The target was a TY-Chap central domain-containing protein from Cyanobacteriota.

Target sequence: MNPPPLPNLHDRVAEILRRSGVPYLEQDGAFFVDRGTTRVTVLLCTWNQYSVVRIYAPVASHFVRVDETLTRFLACENNRVLFGKFSLDMEARCIWFEHALLGDFLDADELLVALESVAAIADEYDEPIAAMSGGERFSD

Starting nanobody, numbered sequentially along the chain: QVQLVESGGGLVQVGGSLRLSCVVSGSVANIDLIGWYRQAPGKRREMVADINFYGKKNYAGSVKGRFTISRDNAKKTSYLQMNNVKPEDTGVYYCRLITRDSYWGQGTQVTVSS

Predicted complex (target, then binder):
């Protein structure tokens, strides 16, 4: 049985979100923040001995075209972005934007900056990436 | 900690109907896509249908017009209604959850007989 995330990490994330005024939903130990048509998930888990906060948003699904235009775009944007990365999931045929943080000693700015990056970039780029990949936005 | 349980498989006559269910248990907060896949003996696993959180559906061409996928987000359940089944629909049907981490069920056998 895998150990659950430390109980105080959940409370710490909730407190950060509450004090920041960011609207959020909480369900089954995770947090959701909506930006436009994009829903960002904040998921708490364990990796080795560390508590981890995973922040991710869906960008595109059902892609049918993975060519140089798309892969170059994703690689170049990953080079520019300070917080987060585009992930190309060939098995699921989905593209995600995501960032992970250590949960131990988590500060409010660490969470809020990463959350803003994931929300803004995923919402801004979902339409052009769907078009480049021959896929669709999750909201479509 | 996440488990997917398919049910509803079995023997069905050509032209008949069958309804499969997939129930998700455990701590899964968000299910971005839920899908049904099938595998016939000696063949690769193939997508049959999927449905996203907002209810948008996609179907493989071979089942379009005969199968209908649906989901109940409150019950964390997906249904695959199989109508007018054909011999080529025989196989093991798997439920799949797509979040950032993908999860698979153990599969349920569907056998179409004449």

All structures and effects on binding described here were computed, not measured.

## Design 1: D32L

The CDR1 mutation D32L scored level with the starting design, which remained the current lead. The binder's Asp32 had rested against target Trp96, and leucine kept that contact while also reaching target Pro58. Exchanging a charge for extra nonpolar contact brought no net predicted gain.

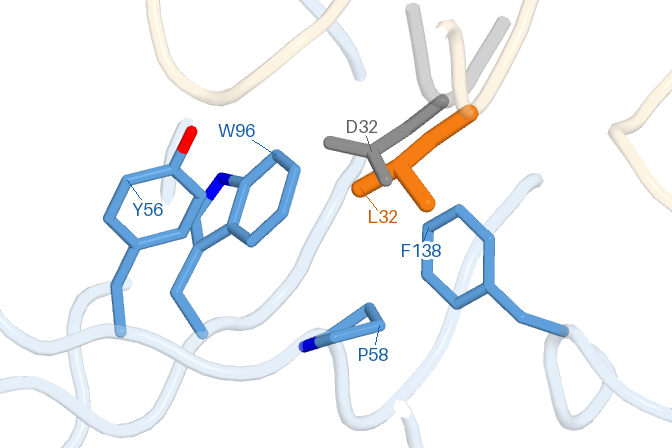
D32L beside target Tyr56, Pro58, Trp96 and Phe138, with the old side chain gray, the new one orange and target residues blue. In every panel, a dashed line is a polar contact in that particular model; some don't hold up in repeat predictions, and the text doesn't count them.

## Design 2: N58H

N58H, in CDR2, was predicted to stabilize the complex, and this design became the current lead. Asparagine had touched target His62 and hydrogen-bonded to target Glu136. Histidine preserved both interactions and also lay against Glu136, while binder Lys56 gained a hydrogen bond to the backbone of target Asp140. The larger ring probably filled this polar site better without sacrificing hydrogen bonding.

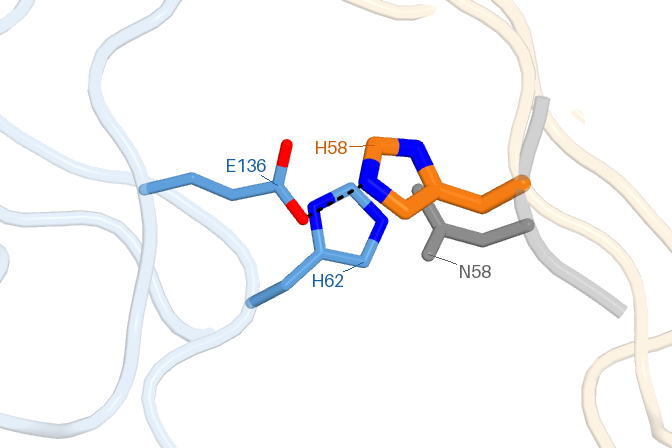
N58H with target His62 and Glu136.

## Design 3: K56W

With K56W in CDR2, the modelled interaction got weaker, so lysine was retained. It had formed a salt bridge with target Glu136 and a hydrogen bond to the backbone of target Asp140. Tryptophan still touched Asp140 but made neither bond, and binder Asn30 lost its hydrogen bond to target Thr41. This acidic patch appeared to prefer a flexible cation to aromatic bulk.

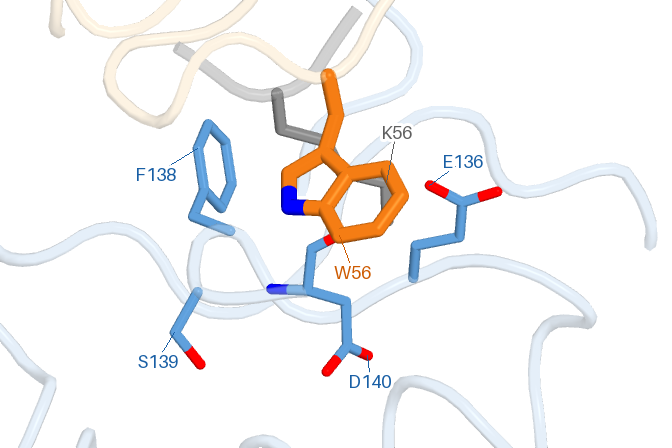
K56W with target Glu136, Phe138, Ser139 and Asp140.

## Design 4: R100Y

The CDR3 mutation R100Y scored below the current lead and was dropped. Arginine had lain against target Tyr56 and Trp96 and formed salt bridges with target Asp89 and Glu98, despite the nearby positive charge of target Arg54. Tyrosine traded these interactions for contact with Arg54. Relieving the repulsion apparently did not repay the lost ionic and aromatic contacts.

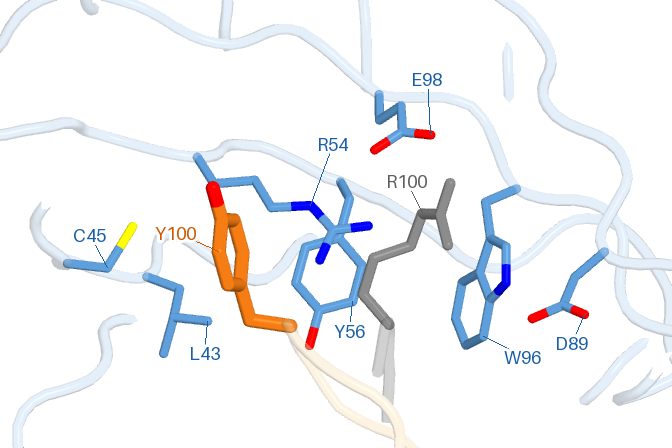
R100Y among target residues including Arg54, Tyr56, Asp89, Trp96 and Glu98.

## Design 5: L33I

L33I, in CDR1, scored above the current lead and was carried forward with N58H. Leucine had contacted target His62 and Phe138, whereas isoleucine kept only Phe138. Binder Asp32 gained contact with target Tyr56, although binder Asn30 lost its hydrogen bond to target Thr41. Isoleucine branches closer to the backbone and may have seated the loop better, but the contacts alone did not explain the gain.

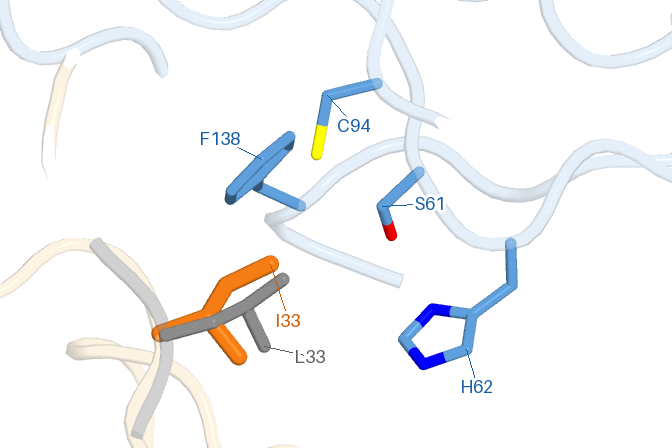
L33I with target Ser61, His62, Cys94 and Phe138.

## Design 6: T99I

T99I, in CDR3, was predicted to destabilize the complex greatly and was discarded. Threonine had only grazed target Tyr56 and Trp96, and isoleucine merely brushed Tyr56. Binder Arg96 also lost its hydrogen bond to the backbone of target Glu91. Removing a polar group may have disturbed the loop, though these small contact changes left the size of the penalty unexplained.

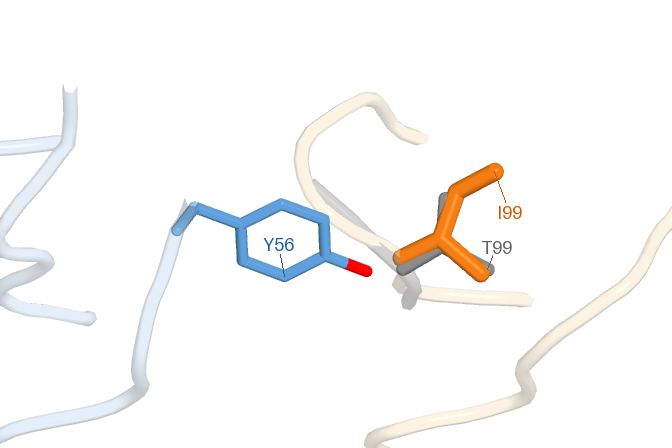
T99I beside target Tyr56.

## Design 7: D50A

The modelled interaction got much weaker with the CDR2 mutation D50A, which was not kept. Aspartate had hydrogen-bonded to target His62, while alanine made no lasting contact. The nanobody shifted, bringing its Met47 against His62 and its Tyr54 to target Asp34 and Thr37, but separating its Asp32 from target Tyr56 and Trp96. The carboxylate at position 50 probably helped orient the whole binder.

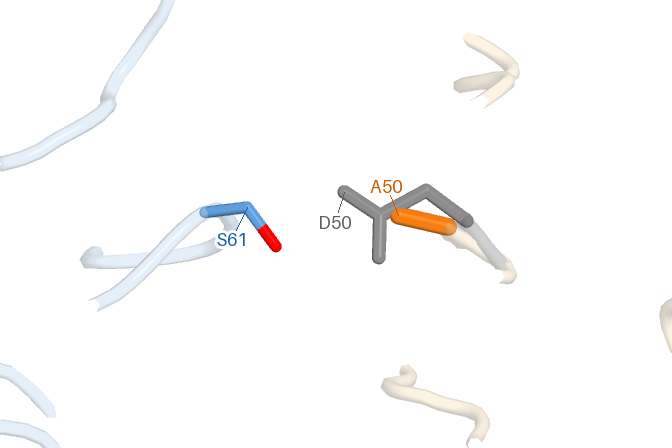
D50A near target Ser61, with the old binder superimposed on the new pose.

## Design 8: S102K

S102K, in CDR3, scored far below the current lead and was rejected. Serine had only skimmed target Ala92, whereas lysine formed salt bridges with target Asp89 and Glu91. Elsewhere, binder His58 gained a hydrogen bond to target His62 but fitted less closely against target Glu136, and binder Asp32 and Phe53 lost close contact with target Tyr56 and Arg39, respectively. The new charge pairs may have come at the expense of the wider fit.

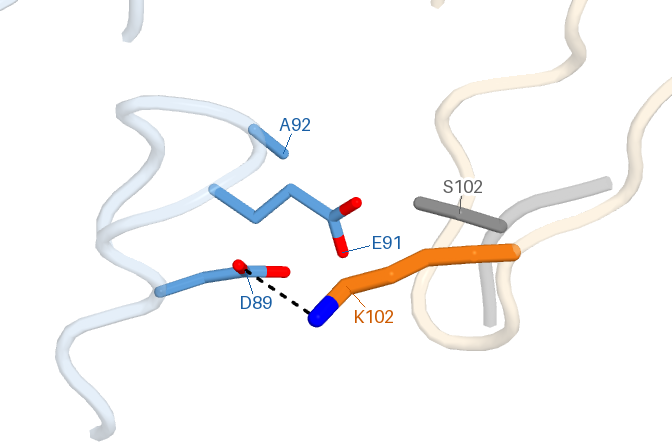
S102K with target Asp89, Glu91 and Ala92.

## Design 9: T99Q

T99Q, in CDR3, was predicted to stabilize the complex and joined N58H and L33I in the current lead. Where threonine had made only glancing contacts, glutamine reached target Leu43. Binder Asn30 gained a hydrogen bond to target Tyr56, and binder Phe53 met target Phe138, although losses included the salt bridge from binder Arg100 to target Asp89. Unlike isoleucine, glutamine is long, polar and unbranched near the backbone, a combination that seemed to suit this position.

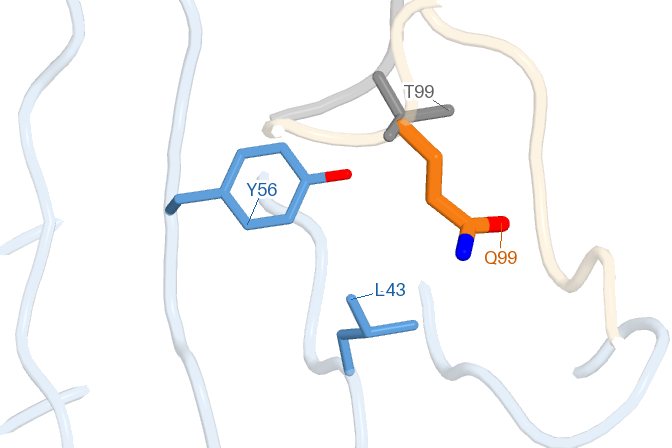
T99Q with target Leu43 and Tyr56.

## Design 10: V28S

The CDR1 mutation V28S left the modelled interaction essentially unchanged and was not adopted. Valine had lightly touched target Asp28, and serine's contacts with target Asp28, Ala30 and Leu43 were similarly faint, suggesting a peripheral position. Binder Arg100 regained its salt bridge with target Asp89, without evident benefit.

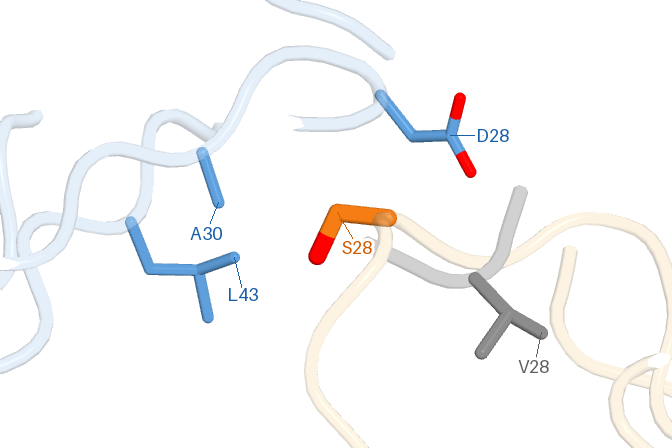
V28S with target Asp28, Ala30 and Leu43.

## Design 11: D101Y

With D101Y in CDR3, the modelled interaction got much weaker, and aspartate stayed. It had formed a salt bridge with target Arg54. Tyrosine touched and hydrogen-bonded to that arginine but could not offset its charge, which probably mattered with binder Arg100 so close. Binder Asn30 and Asp32 also lost interactions with target Tyr56.

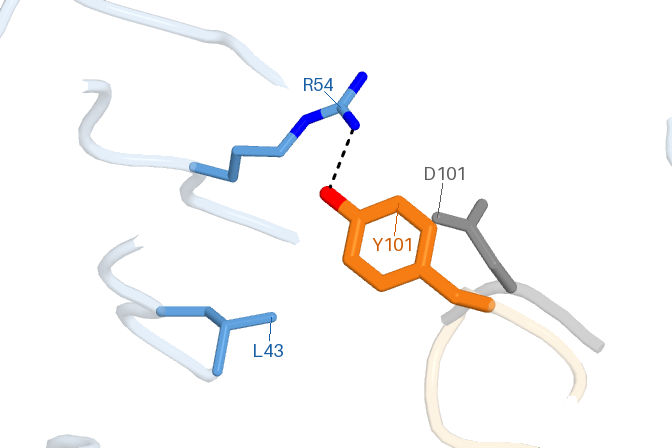
D101Y with target Leu43 and Arg54.

## Design 12: I33V

I33V, in CDR1, scored below the current lead and was set aside. Isoleucine had sat against target Phe138, which the shorter valine scarcely reached. Binder Asn52 and Phe53 also lost their close fit to that ring. Since valine shares isoleucine's branching and leucine its size, the position seemed to favor both features together.

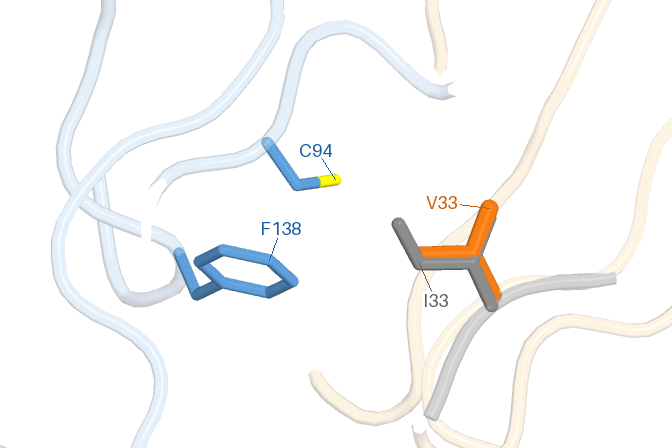
I33V with target Cys94 and Phe138.

## Design 13: D50N

The CDR2 mutation D50N was predicted to destabilize the complex and was dropped. Asparagine preserved the hydrogen bond to target His62, yet the nanobody moved. Its Ile31 met target Arg39 and Phe138, while its Asn30 and Asp32 lost hydrogen bonds to target Tyr56. Together with the larger penalty for alanine, this suggested that both hydrogen bonding and negative charge contributed at position 50.

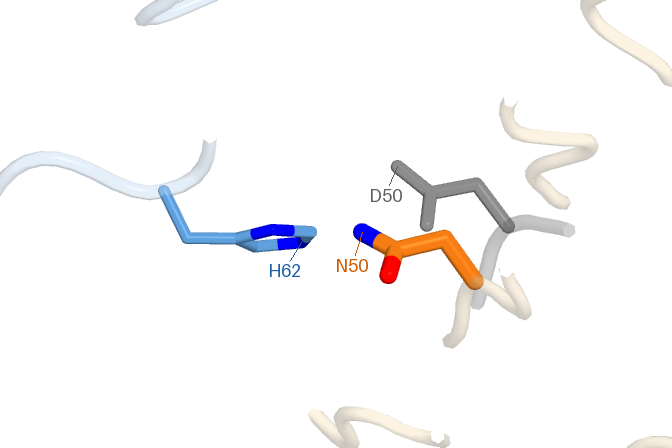
D50N beside target His62.

## Design 14: R96Y

R96Y, in CDR3, scored about the same as the current lead, which was retained. Arginine had touched target Ala92 and hydrogen-bonded to the backbone of target Glu91, while tyrosine found no consistent partner. Its neighbors may have compensated, as binder Ile98, Arg100 and Ser102 gained interactions with target Ala92, Asp89 and Glu91, respectively.

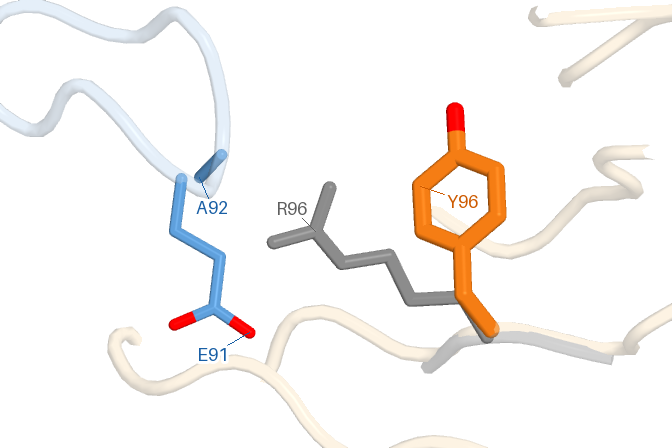
R96Y with target Glu91 and Ala92.

## Design 15: S102G

S102G, in CDR3, scored far below the current lead and was discarded. Glycine gave up serine's faint contact with target Ala92, too little to explain the result directly. Further away, binder Asn52 and Phe53 lost their close fit to target Phe138. With lysine also strongly disfavored, serine may have supported a loop shape that tolerated neither added bulk nor added flexibility.

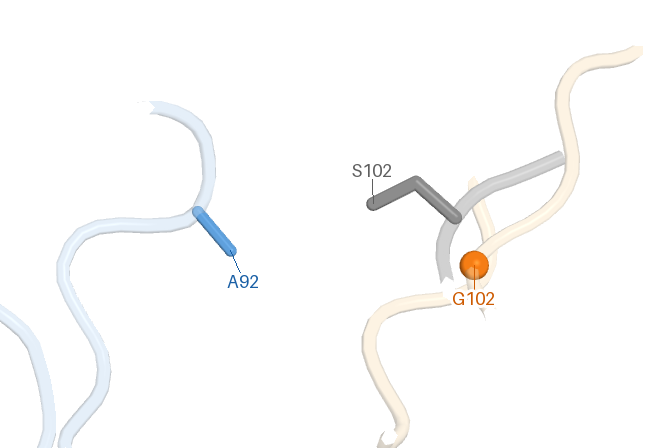
S102G beside target Ala92.

## The final design and the target's preferences

The best design overall was Design 9, which combined L33I, N58H and T99Q. It scored far above the starting nanobody, and its interface was predicted with confidence.

Final sequence: QVQLVESGGGLVQVGGSLRLSCVVSGSVANIDIIGWYRQAPGKRREMVADINFYGKKHYAGSVKGRFTISRDNAKKTSYLQMNNVKPEDTGVYYCRLIQRDSYWGQGTQVTVSS

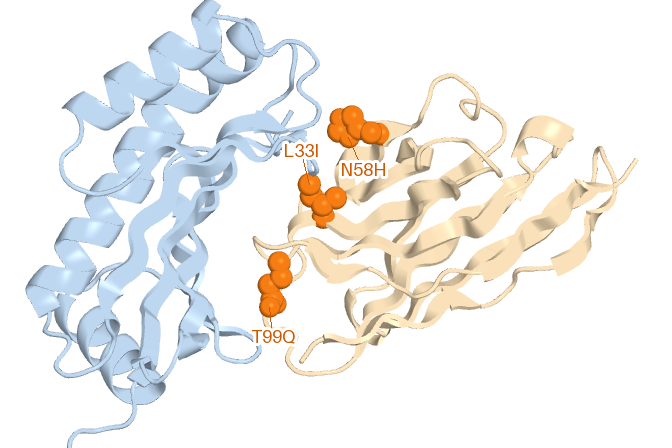
The final complex, with the target pale blue, the binder pale orange and the side chains changed by L33I, N58H and T99Q as orange spheres.

The predictions favored a binder that covered the target's aromatic residues and matched the surrounding charges. Binder Ile33, Asn52, Phe53 and Tyr54 gathered around target Phe138, with isoleucine preferred over leucine or valine at 33. Binder Asn30, Asp32, Ile98 and Arg100 covered the patch formed by target Tyr56 and Trp96. The favored charge pairs joined binder Lys56, Arg100 and Asp101 to target Glu136, Glu98 and Arg54, respectively. Beside target His62, the models preferred a carboxylate at binder position 50 and a hydrogen-bonding ring at 58, while target Leu43 was best met by a long, polar glutamine at 99.

The predictions argued against aromatic replacements at binder positions 56, 100 and 101, a neutral residue at 50, isoleucine at 99, and lysine or glycine in place of the small, polar Ser102. Positions 28, 32 and 96 each tolerated the one mutation tried. New contacts, even salt bridges, did not by themselves ensure a predicted gain, so each mutation was best judged across the whole interface.